# Reading a nanobody interface, one mutation at a time

How does a small antibody domain hold a surface that is mostly greasy but edged with charge? The target is the putative regulatory protein ENT26_16975 from Chloroflexota, possibly only one domain of it. Its site combines strand residues such as Leu20, Val23 and Gly61 with a helix carrying Pro29, Leu33, His36 and Arg40. A binder must cover the nonpolar side chains, satisfy the exposed backbone polar groups, and cope with arginines nearby.

All structures and binding outcomes here come from computation; none has been measured in a laboratory.

Target sequence: MNVALVHVGFGNVVALNRLLAIVAPESAPVRRLMRHAAERELTIDATCGHKTKAVLVLDTGAIVLSALSPETIANRVRNPRDARAEREPRSETEDL

The binder is a nanobody, numbered sequentially along its chain. Its three variable loops, CDR1 to CDR3, make most of the modelled contacts, and CDR3 makes the largest share. The starting design is the first template, and a mutated design replaces it only if it is predicted to bind better.

Starting nanobody sequence: QVQLVESGGGLVQAGGTLKLSCAASGSTDGIDVMAWYRQAPGKQRELVASILDGKYTNYADSVKGRFTISKDNAENTLYLRMNSLKPEDTAVYYCKAIQYTPEEITLYWGQGTQVTVSS

Predicted structure:
């Protein structure tokens, strides 16, 4: 069985079959969820110190923080083609 | 401390419609994420749809455009409206909830409801 992966910045990947939601961090419900996950050490910080732009919620309740926007990550889910082709039209990696 | 009970399954002809319900009871504060999964005989359980905060939804490609997930926050009830049903949608459908509280993060599963789609 092959598992599809999505890149979430700085060489980090997430298995698509584990991903329940990709959301922005600004709303109160999402910030509450982020706080509780952090208190339980169920936060994987993939931002490498950059501003968090997306919160990925996994099927275990753990979350992954990314410096890529939800739109960028969603586009990579829909277009998992080679990164070289995706970089030519725009500079999505400048957020890393 | 949370119980999930699915209902609404049954036998339906191809092209038909069903609406599944999952009622959450008990200490339900902090249930921020809910989802529907399904498992056909001999196959792995797979995600069908998920909803965060009653509004941020995600769907498996195989059901997109045919199924709609929604949640009534006042009743703590999750729904799955299934239109244009196909024989390959035949499975046991399971409700899942993820509860975030200051004390813990807990996963809950329902016992499942059978959906059978005949040709």
């Amino acid at each position: 069985m092959n598992v599809a992966l999505v890149h979430v910045g700085f060489g980090n990947v997430v298995a698509l079959n584990r991903l329940l939601a990709i959301v922005a961090p600004e709303s109160a419900p999402v910030r509450r969820l982020m706080r509780h996950a952090a208190e339980r050490e169920l936060t994987i910080d993939a931002t490498c110190g950059h501003k968090t732009k997306a919160v990925l919620v996994l099927d275990t309740g753990a979350i992954v923080l990314s410096a890529l926007s939800p739109e960028t990550i969603a586009n990579r889910v829909r277009n998992p083609r080679d990164a070289r082709a995706e970089r030519e039209p725009r500079s999505e990696t400048e957020d890393l | 401390q949370v119980q999930l009970v699915e209902s609404g399954g049954g036998l339906v002809q191809a092209g038909g419609t069903l609406k599944l319900s999952c009622a959450a009871s008990g200490s339900t504060d902090g249930i921020d994420v809910m989802a529907w999964y399904r498992q056909a005989p001999g196959k792995q359980r797979e995600l069908v749809a998920s909803i965060l905060d009653g509004k941020y939804t995600n769907y498996a490609d195989s059901v997109k455009g045919r199924f709609t997930i929604s949640k009534d926050n006042a009743e703590n009830t999750l729904y799955l409206r299934m239109n244009s049903l196909k024989p390959e949608d035949t499975a046991v459908y399971y409700c899942k909830a993820i509860q975030y509280t200051p004390e813990e993060i807990t996963l809950y599963w329902g016992q499942g409801t059978q959906v059978t789609v005949s040709s």

1. Binder Tyr100, in CDR3, lies against target Leu33, His36 and Gly61. Its side chain hydrogen-bonds to the backbone of Gly61, and its own backbone bonds to His36. What does Tyr100Phe do, keeping the ring but removing the hydroxyl? It is expected to hurt binding badly, so the template stays. The model no longer settles on a placement against the target. The lost hydroxyl, and with it the bond to Gly61, is the likely reason.

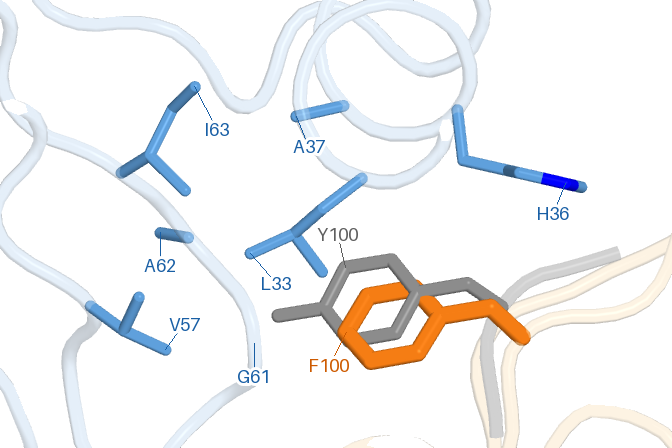
Close-up of Tyr100Phe, with target residues including Leu33, His36 and Gly61. The close-ups each come from a single predicted structure, whose polar contacts are dashed; the text follows the consensus of the predictions, so the two can differ.

2. Suppose Tyr100 becomes histidine while Leu107, a CDR3 residue resting on target Thr60, becomes phenylalanine. How does the pair Tyr100His and Leu107Phe fare? Predicted binding is far weaker, and the template is kept. Neither new residue has a reliable modelled contact. Histidine is smaller than tyrosine and lacks its phenol, which may matter, but the pair cannot show how much each mutation contributes.

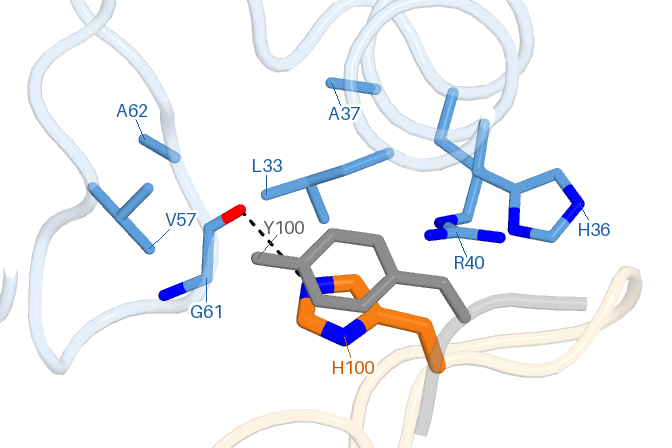
Close-up of Tyr100His, with target residues including Leu33, His36 and Gly61.

3. Can a small polar side chain do the work of Tyr100? Tyr100Asn tests this at the same contacts with Leu33, His36 and Gly61. The design falls far behind in the prediction and is not carried forward. No dependable pose remains. Asparagine can hydrogen-bond, but it has no aromatic ring to cover Leu33, a plausible cause of the loss.

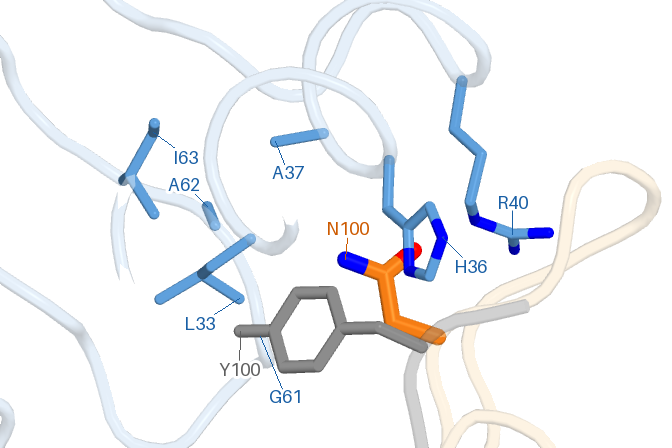
Close-up of Tyr100Asn, with target residues including Leu33, His36 and Gly61.

4. Next come Tyr100Ser and Thr101Asp together. Tyr100 has the contacts already described, while its neighbor Thr101 only grazes target His36. What should we expect? The prediction is much weaker binding, and the template is unchanged. The model again finds no trustworthy arrangement. Serine keeps a hydroxyl but loses the ring, and aspartate adds a charge; either could contribute, and this design does not separate them.

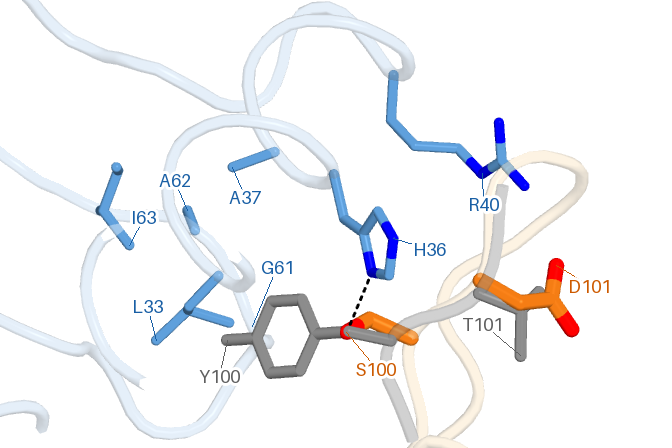
Close-up of Tyr100Ser with Thr101Asp, with target residues including Leu33, His36 and Arg40.

5. Ile98, also in CDR3, sits against target Gly61. Would a larger nonpolar group, Ile98Phe, cover more? The design comes out far behind in the prediction, so isoleucine remains in the template. The modelled binding pose is lost rather than extended. The phenyl ring may simply be too bulky for this spot.

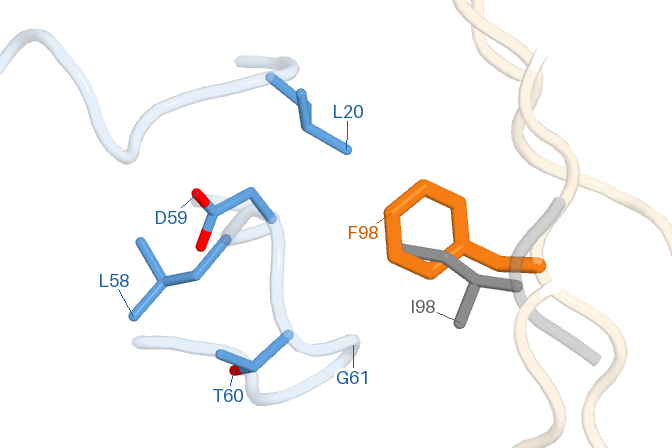
Close-up of Ile98Phe, with target residues including Leu58, Asp59 and Gly61.

6. In CDR1, binder Asp32 forms a salt bridge with target Arg32. Asp32Glu keeps the negative charge and adds one methylene. Is the longer acid equivalent? It is expected to hurt, by a clear but not drastic margin, and the template stays. The salt bridge survives and Ile105 gains contact with Gly61, but CDR3 loses Pro102 on His36, Ile105 on Ala37 and the bond from Glu103's backbone to Arg40. The extra length may disturb the fit nearby.

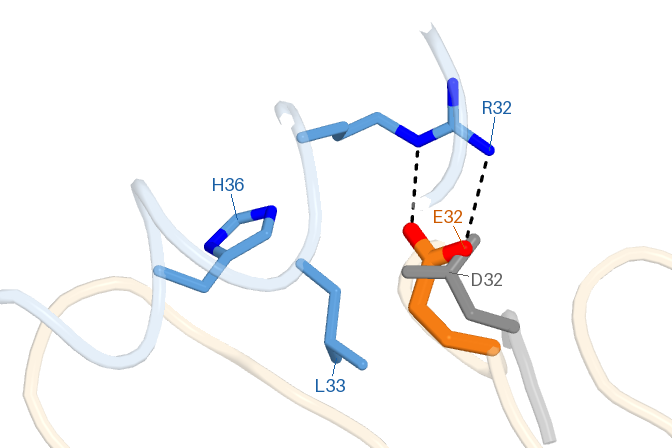
Close-up of Asp32Glu, with target residues Arg32, Leu33 and His36.

7. Leu52, in CDR2, makes only light contact with target Ala21, Val30, Leu33 and Val57. What if it is swapped for its isomer, Leu52Ile? Predicted binding is weaker, and leucine is retained. Ile52 actually lies more firmly against Val23 and Leu33, and Asp32 gains a hydrogen bond to His36. The same three CDR3 contacts lost in the previous design disappear here too, so the branched shape may help locally at a cost elsewhere.

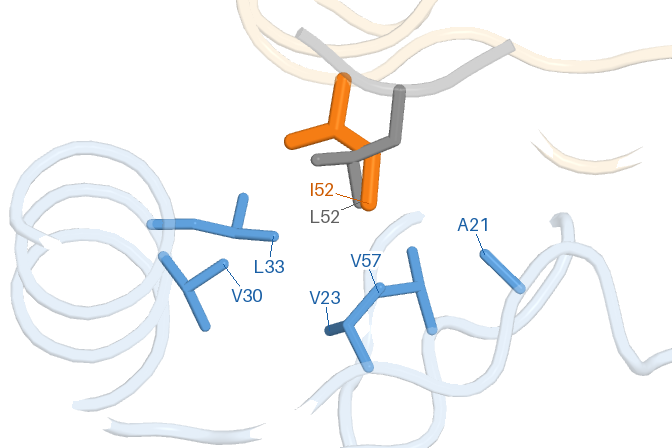
Close-up of Leu52Ile, with target residues including Ala21, Val23 and Leu33.

8. Back at Ile98, which covers target Gly61, the opposite change is Ile98Ala. Does trimming the side chain work? Binding is predicted to be much weaker, and the template keeps Ile98. Once more there is no settled pose. Alanine probably offers too little nonpolar surface, just as phenylalanine may offer too much bulk.

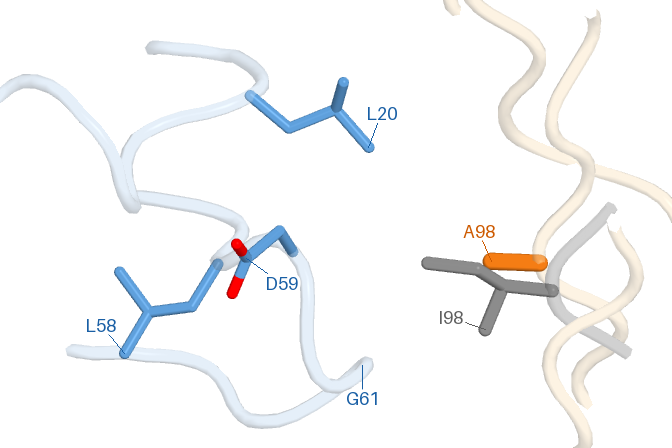
Close-up of Ile98Ala, with target residues including Leu58, Asp59 and Gly61.

9. Asn58, in CDR2, lies at the edge of the contact, brushing target Leu19 and Leu20. Could Asn58Phe, a nonpolar replacement, make better use of these leucines? The prediction puts it level with the template, so the mutation is not adopted. Phe58 does rest on Leu20, but Ile105 loses its contact with Ala37. A local gain offset by a loss elsewhere would fit this result.

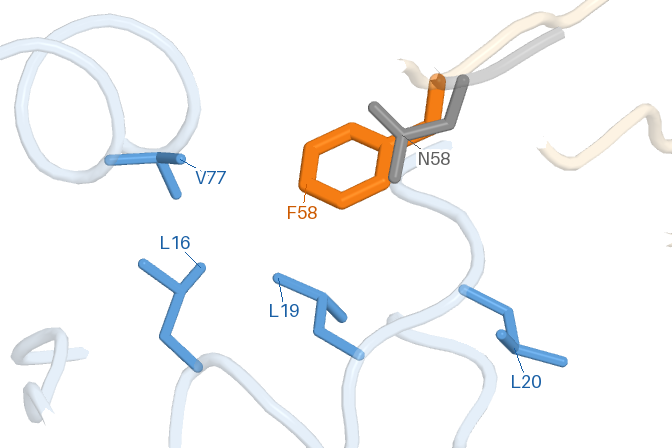
Close-up of Asn58Phe, with target residues including Leu19 and Leu20.

10. Ile105, in CDR3, touches target Ala37, Arg40 and Leu42. Ile105Val removes one methylene. Does the smaller residue give up binding? No: it comes out ahead in the prediction and becomes the new template. Val105 keeps Arg40 and Leu42 but not Ala37, while Val33 now meets Leu20 and Asn58 hydrogen-bonds to the backbone of Leu19. The slimmer side chain may let the other loops sit closer.

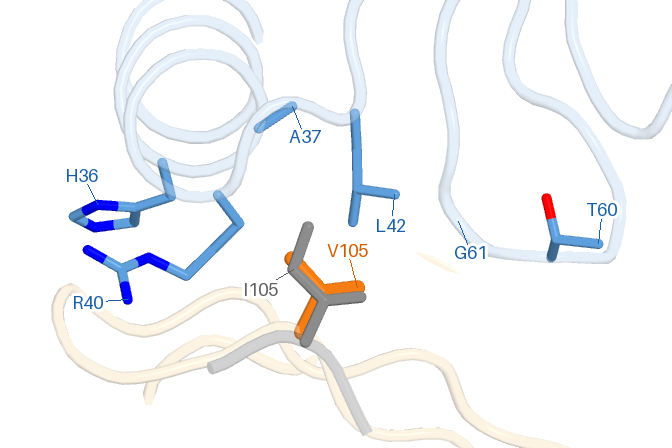
Close-up of Ile105Val, with target residues including Ala37, Arg40 and Leu42.

11. With Val105 in place, consider Tyr100Leu plus Val105Asn. Tyr100 covers Leu33, His36 and Gly61 and bonds to the Gly61 backbone; Val105 rests on Arg40 and Leu42. Can the interface absorb both? Predicted binding is far weaker, and neither mutation is kept. The modelled pose dissolves. Leucine cannot make tyrosine's hydrogen bond, and asparagine is a polar residue beside Leu42, but their shares of the damage are unknown.

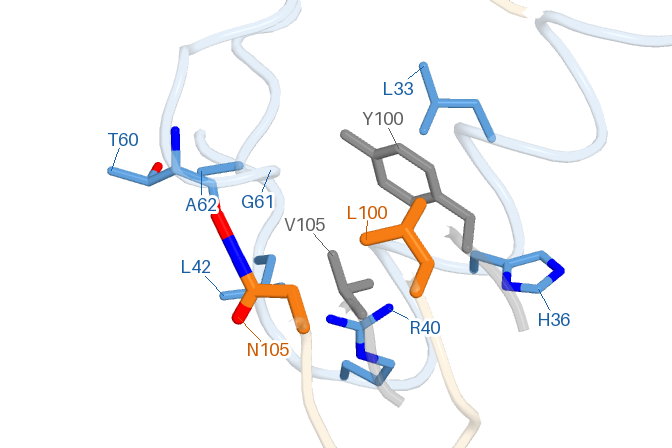
Close-up of Tyr100Leu with Val105Asn, with target residues including Leu33, Arg40 and Gly61.

12. Does Asp32Glu look any different on the new template, where Asp32 still pairs with target Arg32? It is again expected to hurt to a clear degree, and aspartate stays. Glu32 keeps the salt bridge and adds contact and a hydrogen bond with His36; Asp53 also pairs with Arg32. Yet Val33 loses Leu20 and Leu52 loses Ala21. Extra polar contacts may not repay the lost nonpolar ones.

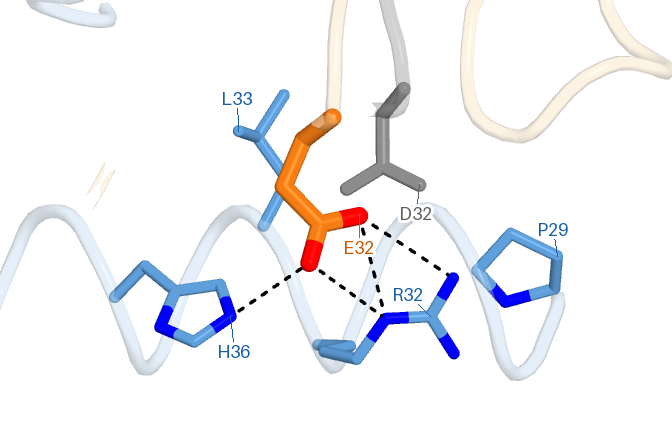
Close-up of Asp32Glu on the newer template, with target residues including Arg32 and His36.

13. Pro102, in CDR3, lies on target His36. What follows from Pro102Leu, which keeps a nonpolar side chain but gives up proline's rigid ring? Binding is predicted to be much weaker, and proline remains. Curiously, Leu102 still covers His36 and its backbone gains a bond to Arg40. Contacts by Val33, Leu52 and Asn58 with the target's Leu19 to Ala21 stretch are lost, but the contacts alone hardly explain so large a drop.

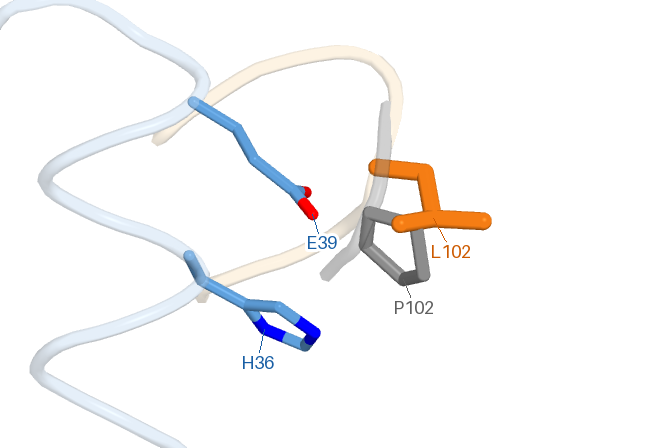
Close-up of Pro102Leu, with target residues His36 and Glu39.

14. Two conservative mutations arrive together: Val33Ile in CDR1, where valine touches target Leu20, and Glu103Asp in CDR3, where the backbone bonds to Arg40. Are they harmless? The design falls clearly behind in the prediction, and the template stands. Ile33 shifts to Leu33, Asp103 has no steady contact, and the salt bridge from Asp32 to Arg32 disappears. Small changes in side-chain length may be enough to shift this interface, though the pair hides which one matters.

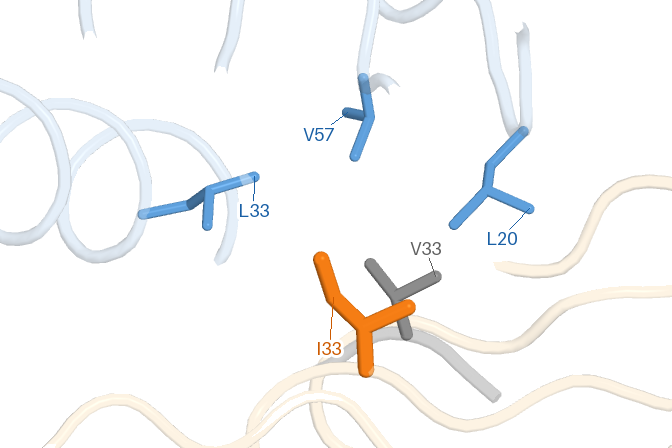
Close-up of Val33Ile, with target residues Leu20, Leu33 and Val57.

15. Ser50, in CDR2, touches target Leu20 and its side chain hydrogen-bonds to that residue's backbone; Leu107 rests on Thr60. What becomes of Ser50Trp with Leu107Asn? Predicted binding is far weaker, and both original residues stay. No credible pose is left. Tryptophan is far larger than serine, and crowding is a reasonable suspicion, though the asparagine could also contribute.

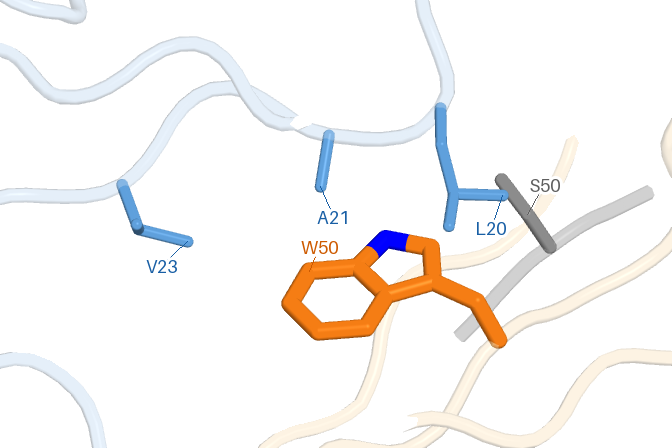
Close-up of Ser50Trp, with target residues Leu20, Ala21 and Val23.

16. If Val105 covers Arg40 and Leu42, might Val105Trp cover more? It does, and still it is expected to hurt badly, so valine stays. Trp105 reaches Ala37, Arg40, Leu42 and Gly61 and bonds to the backbone of Thr60. Meanwhile Val33 loses Leu20 and Leu52 loses Ala21. The large ring system may gain its contacts by pushing others out of place.

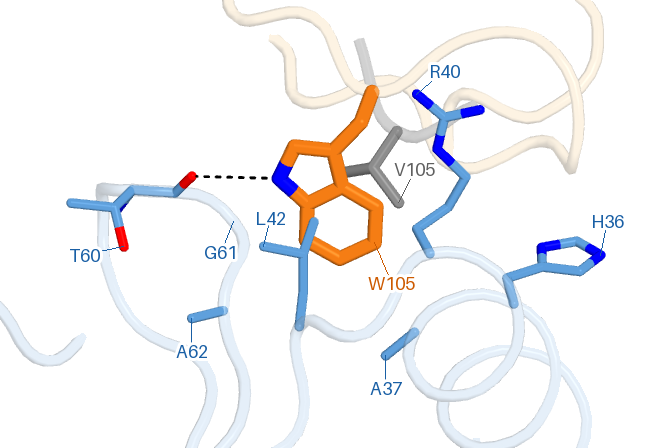
Close-up of Val105Trp, with target residues including Ala37, Arg40 and Leu42.

17. Tyr100Ser now appears alone, against the same Leu33, His36 and Gly61 surface. Without a partner mutation, is serine tolerated? Binding is again predicted to be much weaker, and tyrosine is retained. The pose is lost here as well. On this template serine is enough to cause the fall by itself, probably because a lone hydroxyl cannot replace the aromatic surface.

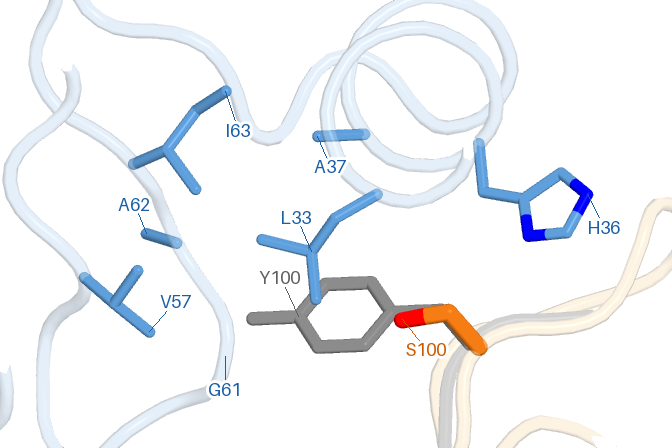
Close-up of Tyr100Ser, with target residues including Leu33, His36 and Gly61.

18. Asn58 now hydrogen-bonds to the backbone of target Leu19. Is it worth giving up that bond for a branched nonpolar side chain, Asn58Leu? The design comes out far ahead in the prediction and becomes the template. Leu58 covers Leu19, Leu20, Ala21 and Ile22, and Asp32 gains contact with Leu33. Leucine likely suits this greasy strand better than polar asparagine, and it touches more of it than phenylalanine did.

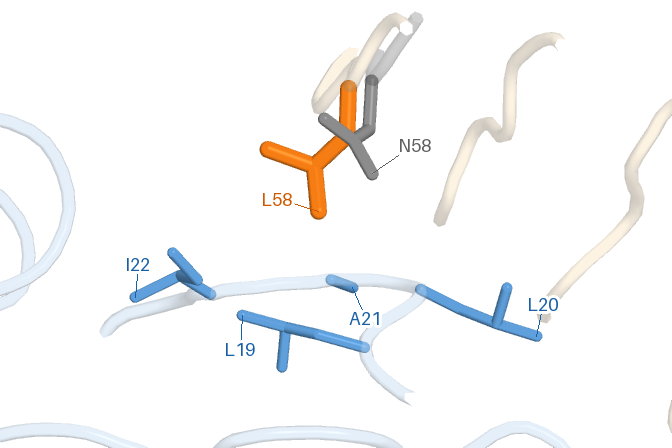
Close-up of Asn58Leu, with target residues Leu19, Leu20, Ala21 and Ile22.

19. Finally, Asp53Phe in CDR2 is paired with Glu104Asp in CDR3. Asp53 touches target Pro29, and Glu104 makes only slight contact with Arg40. What does the pair do? Predicted binding is stronger, and both mutations are carried forward. Phe53 spreads over Pro29, Val30 and Leu33, while Asp104 touches Arg40 as lightly as before. The aromatic ring's nonpolar contact is a likely contributor, but Glu104Asp is never tested alone.

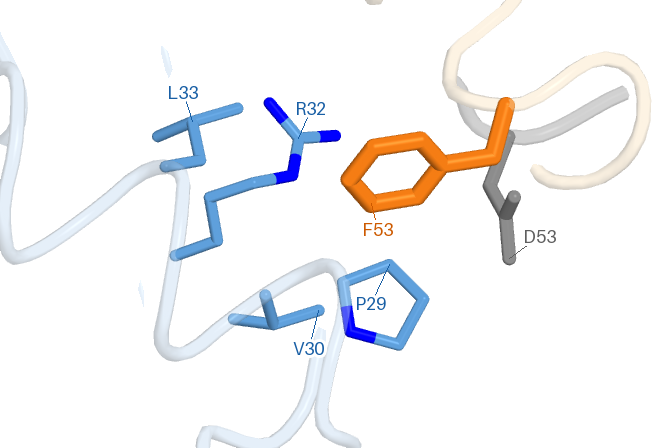
Close-up of Asp53Phe, with target residues including Pro29, Val30 and Leu33.

This last design is the overall best, and it is predicted to bind far more strongly than the start. It carries Ile105Val, Asn58Leu, Asp53Phe and Glu104Asp.

Final nanobody sequence: QVQLVESGGGLVQAGGTLKLSCAASGSTDGIDVMAWYRQAPGKQRELVASILFGKYTLYADSVKGRFTISKDNAENTLYLRMNSLKPEDTAVYYCKAIQYTPEDVTLYWGQGTQVTVSS

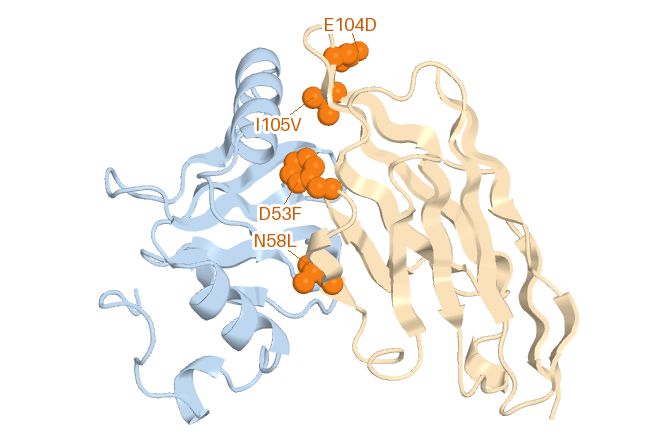
The whole final complex, target in pale blue and binder in pale orange, with the side chains that differ from the start as orange spheres.

What, then, does this target want from a binder? The predictions favor a tyrosine at binder position 100, offering both a ring for Leu33 and His36 and a hydroxyl for the Gly61 backbone. Phenylalanine, asparagine and serine each fail alone in the model, and histidine and leucine fail in company. Position 98 favors the mid-sized isoleucine over alanine or phenylalanine, and position 105 favors valine over isoleucine or the much larger tryptophan.

CDR2 should be nonpolar where it faces the target's leucines: leucine at 58 for the Leu19 to Ile22 strand and, with the doubt left by its partner mutation, phenylalanine at 53 for Pro29, Val30 and Leu33. Leucine at 52 is preferred to isoleucine, aspartate at 32 to glutamate, and proline at 102 to leucine. Serine at 50 and leucine at 107 are best left alone, though they were replaced only in combination with other mutations.

The thing to avoid is judging a mutation by its own contacts. Several designs gain contacts at the mutated residue and are still predicted to bind less well, often as contacts elsewhere slip away. Here the predictions favor nonpolar side chains that fit their place without disturbing the rest of the interface.